The starting design was a nanobody of 118 residues, directed at a plastocyanin-like domain-containing protein from Janthinobacterium.

Target: MALAIAQRKIADKPLTVRIKQHDTITLDWTTDEIVNIHLHGYDQLLTVKPGETNAMRINAAVQGRFPVSAHGYGAQAEGKGKQHKHHRETPLMYLEVLPR

Starting nanobody: QVQLVETGGGLVQPGGSLKLSCAASGSDGSFFLVGWYRQAPGKQRELVATMNSRGYTYSEDSVKGRFTISRDNAKNTVYLQMNSLKPEDTAVYYCNARSFGGRGENYWGQGTQVTVSS

Computed backbone of the complex, before any changes:
Amino acid sequence: MALAIAQRKIADKPLTVRIKQHDTITLDWTTDEIVNIHLHGYDQLLTVKPGETNAMRINAAVQGRFPVSAHGYGAQAEGKGKQHKHHRETPLMYLEVLPR
Amino acid sequence: QVQLVETGGGLVQPGGSLKLSCAASGSDGSFFLVGWYRQAPGKQRELVATMNSRGYTYSEDSVKGRFTISRDNAKNTVYLQMNSLKPEDTAVYYCNARSFGGRGENYWGQGTQVTVSS
């Protein structure tokens, strides 16, 4: 499933991606600036670089509704040891895992 | 139709500099990402540097500090300033412009040869 981050949001309007428990899904991420993303609940962390496609593979063992959030963009995403004043989580989408 | 044309390639000695240009024409202004890629003989095309519509730049570690992407919006032109060139930088350099969303358009120039040789 292709997901593009542009201007710090997904260009298409996927508010929630719904799958069934024990499904396997691959999210193919692209971006217009470097970003660290986190799928909560499955502890999937991914750095997405501009100009590349980065895959997030999920084996959906746990039911629930889980945010996918950005933990930083640009220099914050690169983790260059600079102190930043605040950490901001911005949900990009939700993964919803339904009963089979 | 969108066209991208690269210029500025050539032969240069190690330690030298070149500035590449990528002129865009026929654009409807939907590009969120512009960039430079390169392909050495027998190798896969690799990312060099990008710039998004907000001016954020990203460069690969192999060129960071030596190469600088920039643009001139009035000329609809993207640049790559290449300093401290090494033989390993020898490649065909391609300009790329991308749109994100449902259409997923991805435009490439024809490439310009850069040769770094003593």

Residues are numbered sequentially along each chain, not by an antibody scheme. All structures and binding outcomes were computed, and none was tested experimentally.

The binder sat mainly against two target loops, D32–I34 and K49–E52. Its L33, T50 and Y58 gathered around target P50, while its Y37 and N52 hydrogen-bonded to the backbone of target G51 and D32, respectively. In CDR3, F100 covered target A4, A6, T30 and T31. This design was the first incumbent, the best so far against which a candidate was judged.

## Candidate 1

For F32Y, L33I and Y58F, the predicted binding verdict was unfavorable. Binder L33 had rested on target D32 and P50, Y58 on K49 and P50, and F32 had grazed D32. Although each mutation was conservative, the variant could not be placed reliably, so its new contacts were unknown.

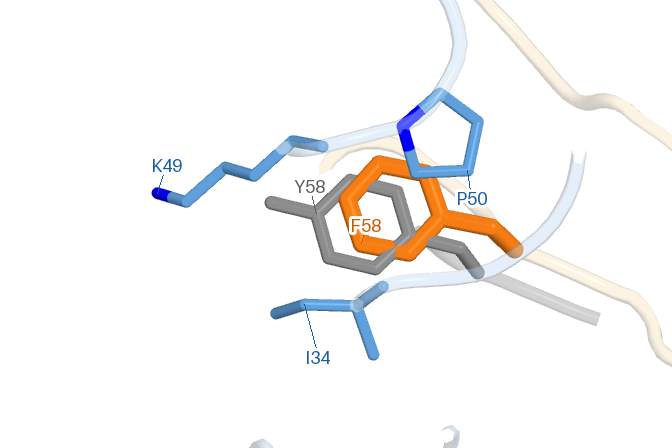
Y58F beside target I34, K49 and P50, with the old side chain gray, the new one orange and target residues blue. In every panel, a dashed line is a polar contact in that particular model; the text counts only contacts that most of the models share.

## Candidate 2

Y58L with F100M was predicted to make the binder less potent. Flexible aliphatic chains replaced the rings lying against target K49 and P50 and across the A4–T31 patch. No dependable pose emerged, perhaps because two broad contact surfaces changed at once.

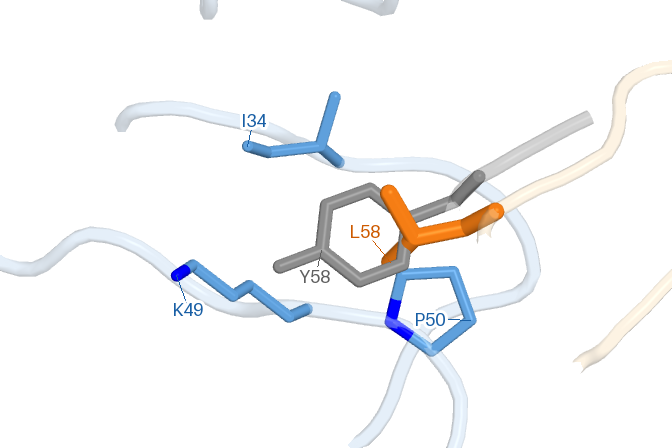
Y58L near target I34, K49 and P50.

## Candidate 3

When R54E and Y58W were introduced, the modeled complex was weaker. In CDR2, R54 had formed a salt bridge with target E33 while lying near the like-charged R8. Glutamate could suit R8 but repel E33, and tryptophan needed more room beside P50. The pose was too uncertain to separate these effects.

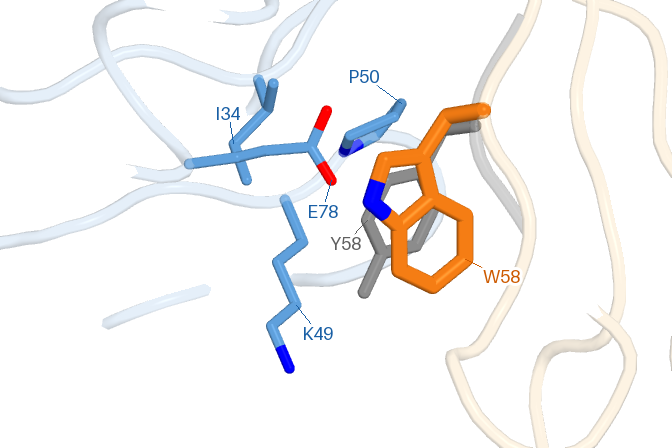
Y58W near target I34, K49, P50 and E78.

## Candidate 4

The N52Y, R54Y, F100K variant was expected to bind less strongly. It gave up the asparagine that bonded to target D32 and the arginine that paired with E33, and put a charge where a ring had covered alanines and threonines. Any of these might explain why no clear pose was found.

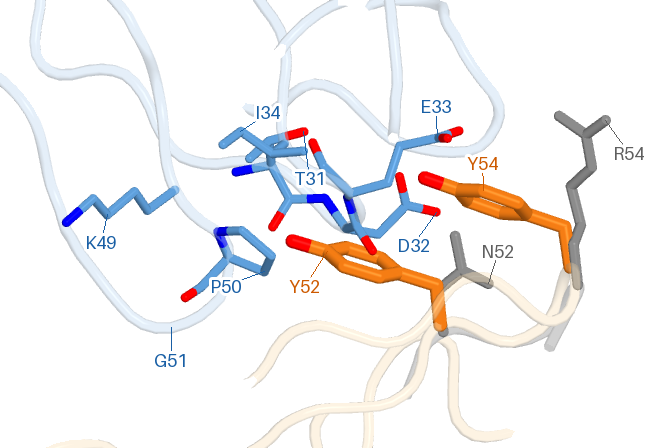
N52Y and R54Y, laid onto the earlier pose, near target D32, E33 and P50.

## Candidate 5

Against R54F, Y56L and G101E, the incumbent remained the better predicted binder. Binder Y56 had touched target E33 and G74 and hydrogen-bonded to E78, whereas G101 had no steady partner. Hydrophobic replacements at 54 and 56 could not keep the polar links to these glutamates, a possible reason the placement became uncertain.

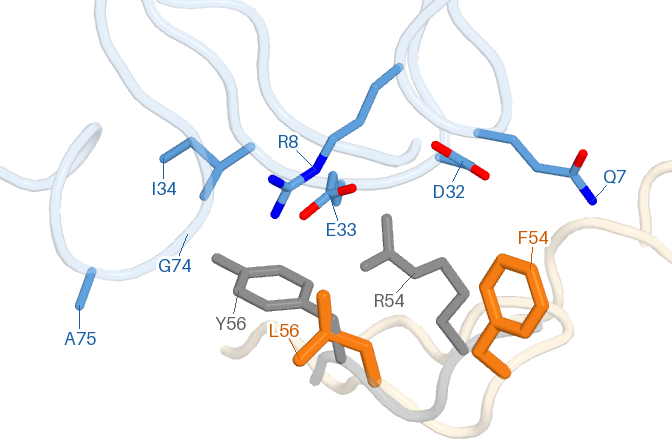
Y56L and R54F near target R8, E33 and G74.

## Candidate 6

Following F32M and F100Y, the complex was predicted to be more stable. In CDR1, M32 brushed target A6 as well as D32. However, Y100 left phenylalanine's patch and only skimmed Q7, and binder K64 came near the like-charged target K80. These contacts did not explain the gain.

Both mutations were carried forward. In this new incumbent, Y58 also reached target I34 and E78, while R54 only grazed Q7.

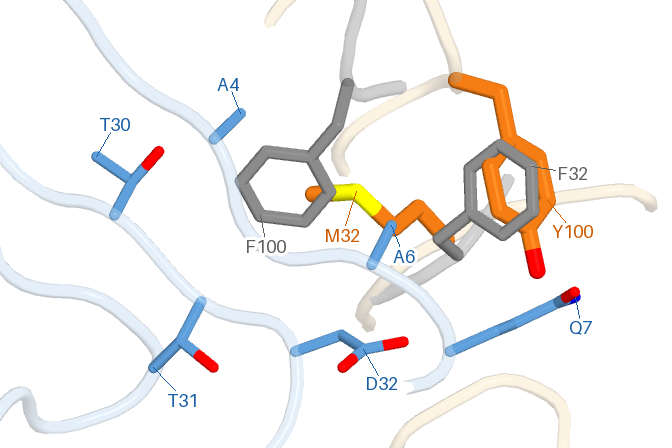
F100Y and F32M near target A4, A6, Q7 and D32.

## Candidate 7

For Y58L and G102N, the computed verdict was strongly unfavorable, with no trustworthy pose. Leucine probably could not span target I34, K49, P50 and E78 as tyrosine had. Binder G102 had no steady contact, but replacing it could have restricted the CDR3 backbone.

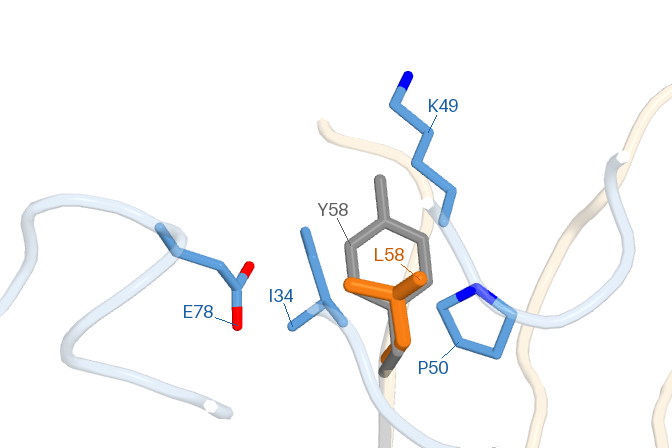
Y58L, laid onto the earlier pose, near target I34, K49, P50 and E78.

## Candidate 8

S53R, R54H and Y58F were predicted to leave the binder far less potent. Binder S53 and R54 had only lightly touched target Q7. A bulky arginine at 53 may have crowded that edge, while phenylalanine removed the hydroxyl from a ring near K49 and E78. The new arrangement remained unresolved.

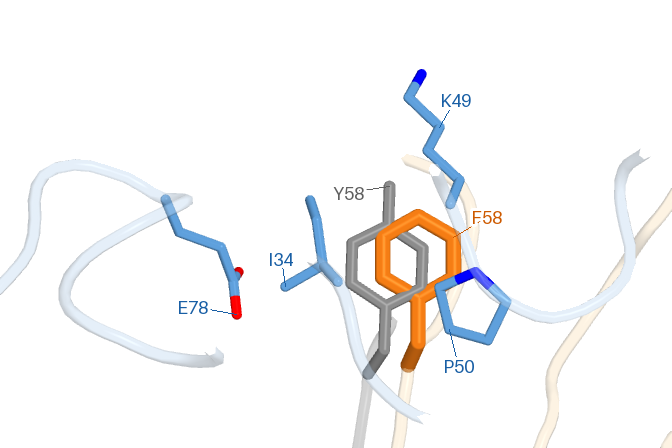
Y58F near target I34, K49, P50 and E78.

## Candidate 9

With R54H and R98L introduced, the modeled complex was much weaker and its pose unreliable. Binder R54 had grazed target Q7, and R98 in CDR3 had grazed G51. Such light contacts hardly explained the loss, although removing two positive charges may have mattered near the acidic target loops.

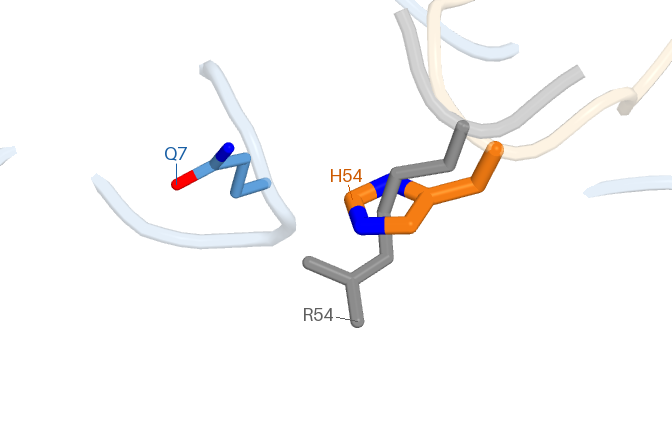
R54H near target Q7.

## Candidate 10

The N52M, Y58F variant was expected to bind far less strongly. Methionine could not reproduce asparagine's hydrogen bond to the backbone of target D32, and position 58 again lost its hydroxyl. No firm placement emerged, and either mutation could have been responsible.

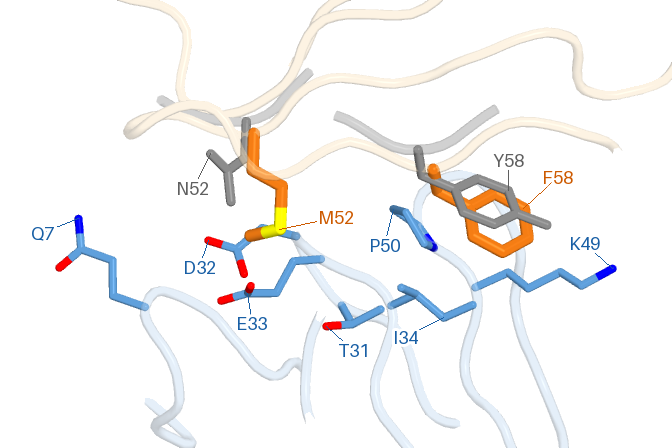
Y58F and N52M, laid onto the earlier pose, near target D32, I34, K49 and P50.

## Candidate 11

Faced with T50W and G101Y, the incumbent was by far the better predicted binder. The small binder T50 had sat directly against target P50, where tryptophan plausibly would not fit. G101Y added bulk at a position with no steady partner. The variant had no convincing pose.

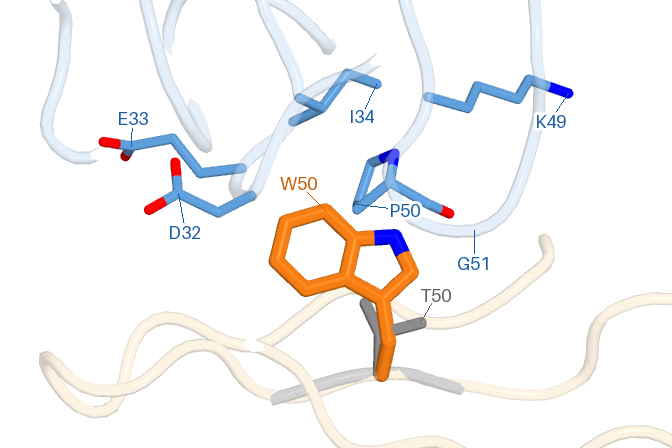
T50W, laid onto the earlier pose, near target I34, K49, P50 and G51.

## Candidate 12

Following L33Q, Y58L and Y100F, the computed complex was far less stable and could not be positioned reliably. Y100F restored the original ring at a site that had only skimmed target Q7. The other mutations altered both flanks of target P50, and a polar glutamine probably suited that nonpolar ring less well than leucine.

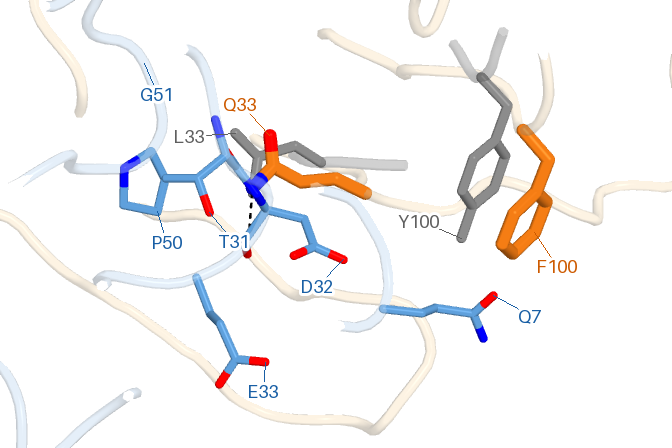
L33Q and Y100F near target Q7, D32 and P50.

## Candidate 13

For Y58Q and Y100F, the predicted verdict was unfavorable. Of tyrosine's partners, Q58 kept only a faint touch on target P50. The binder shifted, so that F100 lay against target A6 and Q7, and M32 against A6, T31 and D32. Meanwhile, binder L33 lost D32, Y56 lost E33, and E60 lost its salt bridge to K49. The smaller contact at 58 may have let the binder slide.

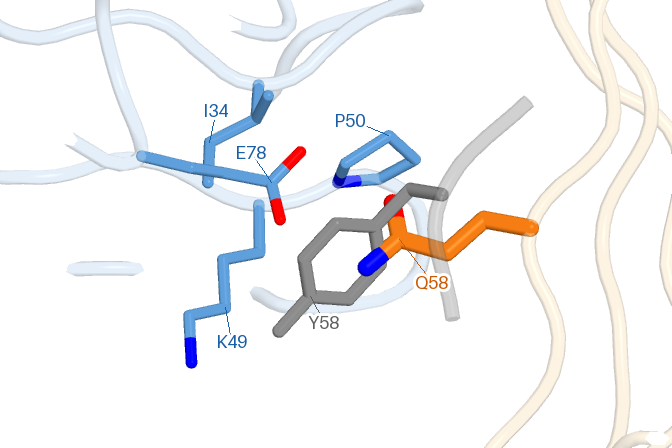
Y58Q near target I34, K49, P50 and E78.

## Candidate 14

Y56R with R103D was predicted to make the binder far more potent. R56 gave up tyrosine's contact with target E33 and found no steady partner. In CDR3, D103 lightly touched target A2 and K13, where arginine had made no lasting contact, and binder M32 and Y100 both settled onto A6. Removing a positive charge near K13 may have helped CDR3 approach, but neither mutation was tested alone. Both entered the incumbent.

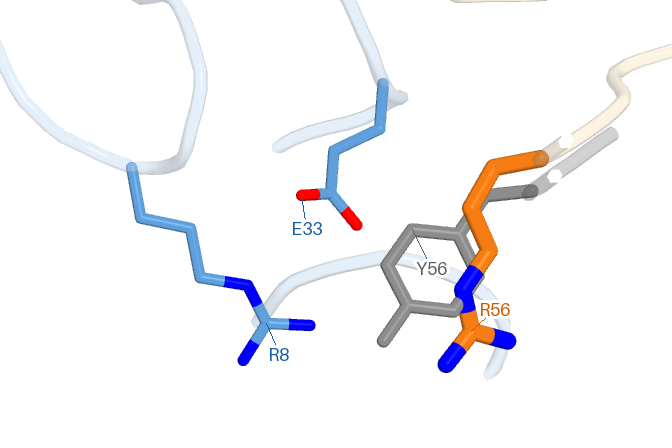
Y56R near target R8 and E33.

## Candidate 15

When R54Q, Y100W and D103N were introduced, the modeled complex was tighter. W100 kept the contact with target A6, perhaps covering it better with its larger ring. Q54 touched Q7 more lightly than arginine now had, and N103 still grazed A2 but no longer K13. A negative charge at 103 therefore seemed dispensable. All three mutations were carried forward.

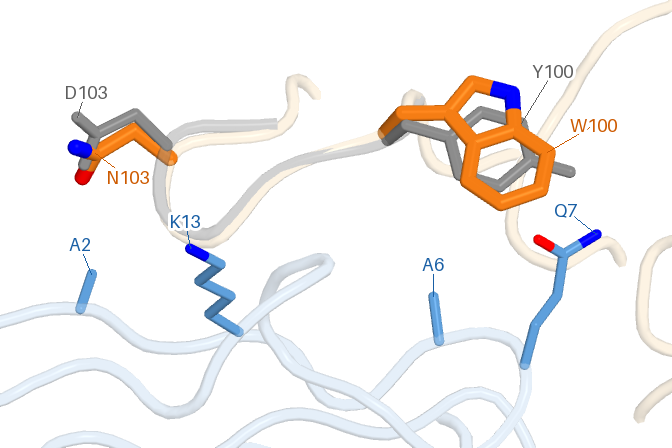
Y100W and D103N near target A2, A6, Q7 and K13.

## Candidate 16

The W100L, G102Y variant was expected to bind less strongly. L100 lay against target T31 and D32 instead of A6, and binder M32 also lost A6. Whereas G102 had skimmed target A2, L3 and A4, Y102 had no steady contact. Uncovering A6 was a plausible cost.

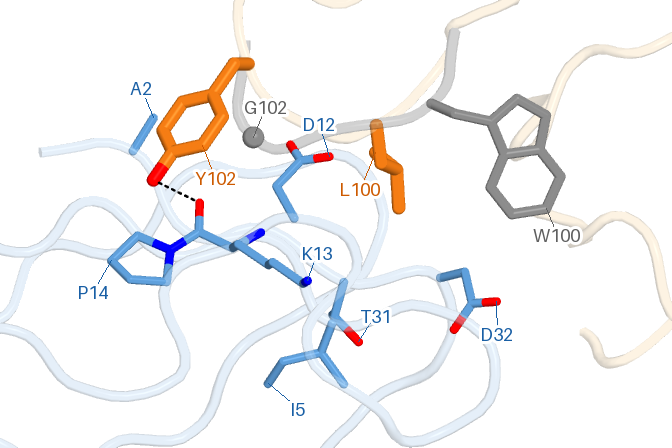
W100L and G102Y near target A2, K13, T31 and D32.

## Candidate 17

Against R98Y and N103L, the incumbent was much the better predicted binder. Binder R98 had by now come to rest on target T30, and N103 had brushed A2. Neither replacement held a steady contact, suggesting that this edge suited arginine's flexible reach, asparagine's polarity, or both.

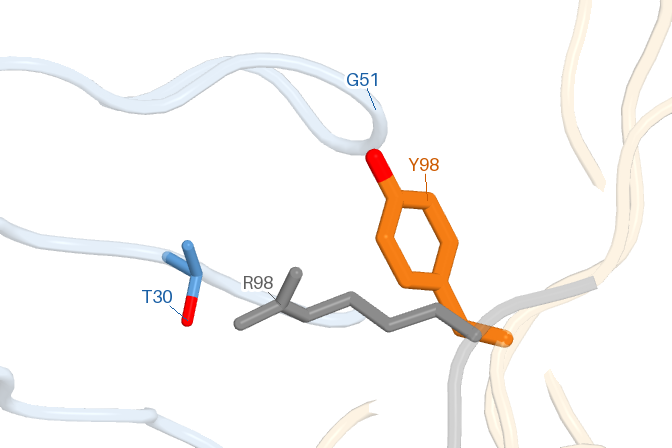
R98Y near target T30 and G51.

## Candidate 18

Following L33Y and G102Y, the complex was predicted to be less stable. Y33 kept target D32 and gained G51, including a backbone hydrogen bond, but lost P50. Y102 lay against target A2 and L3, and binder M32 gained T31 and D32. The added contacts may not have repaid the loss of leucine's fit on P50 or of glycine's flexibility.

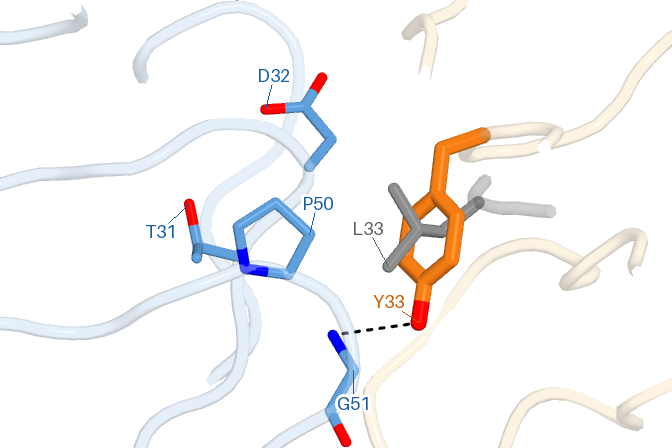
L33Y near target T31, D32, P50 and G51.

## What the target wants

The best design overall was candidate 15, which differed from the start by F32M, R54Q, Y56R, F100W and R103N. Its predicted binding was far better, and its interface was modeled with confidence.

Final nanobody: QVQLVETGGGLVQPGGSLKLSCAASGSDGSFMLVGWYRQAPGKQRELVATMNSQGRTYSEDSVKGRFTISRDNAKNTVYLQMNSLKPEDTAVYYCNARSWGGNGENYWGQGTQVTVSS

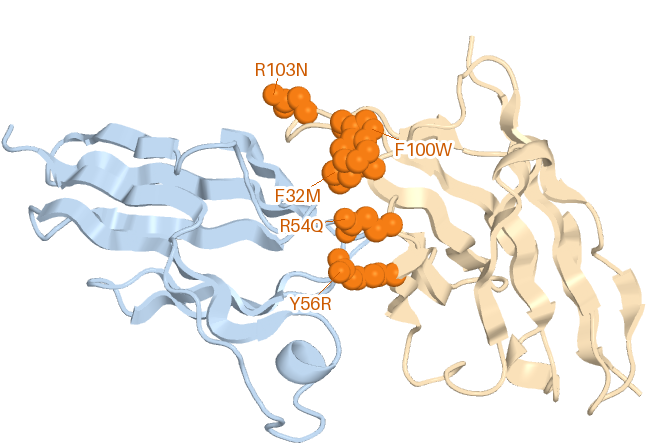
The final complex, with the target pale blue, the binder pale orange and side chains differing from the start as orange spheres.

Because mutations always came in groups, preferences at single positions remain inferences. The predictions favor enclosing target P50 with a nonpolar L33, a compact T50 and an aromatic Y58 that also reaches I34 and K49. Beside these, they favor the hydrogen bonds from binder Y37 and N52 to the backbone of target G51 and D32. At the neighboring patch, they favor a flexible, hydrophobic M32 and a large ring such as W100 over target A6, with the long R98 against T30.

Charge preferences were less clear. Framework E60 and K64 formed salt bridges with target K49 and E78, yet like charges persisted between binder R56 and target R8, E60 and E52, and D61 and E78. Neutral polar residues served at binder positions 54 and 103.

The predictions argue against replacing Y58, L33, N52 or R98, enlarging T50, or substituting the glycines at 101 and 102, since every candidate carrying such a mutation fell behind its incumbent.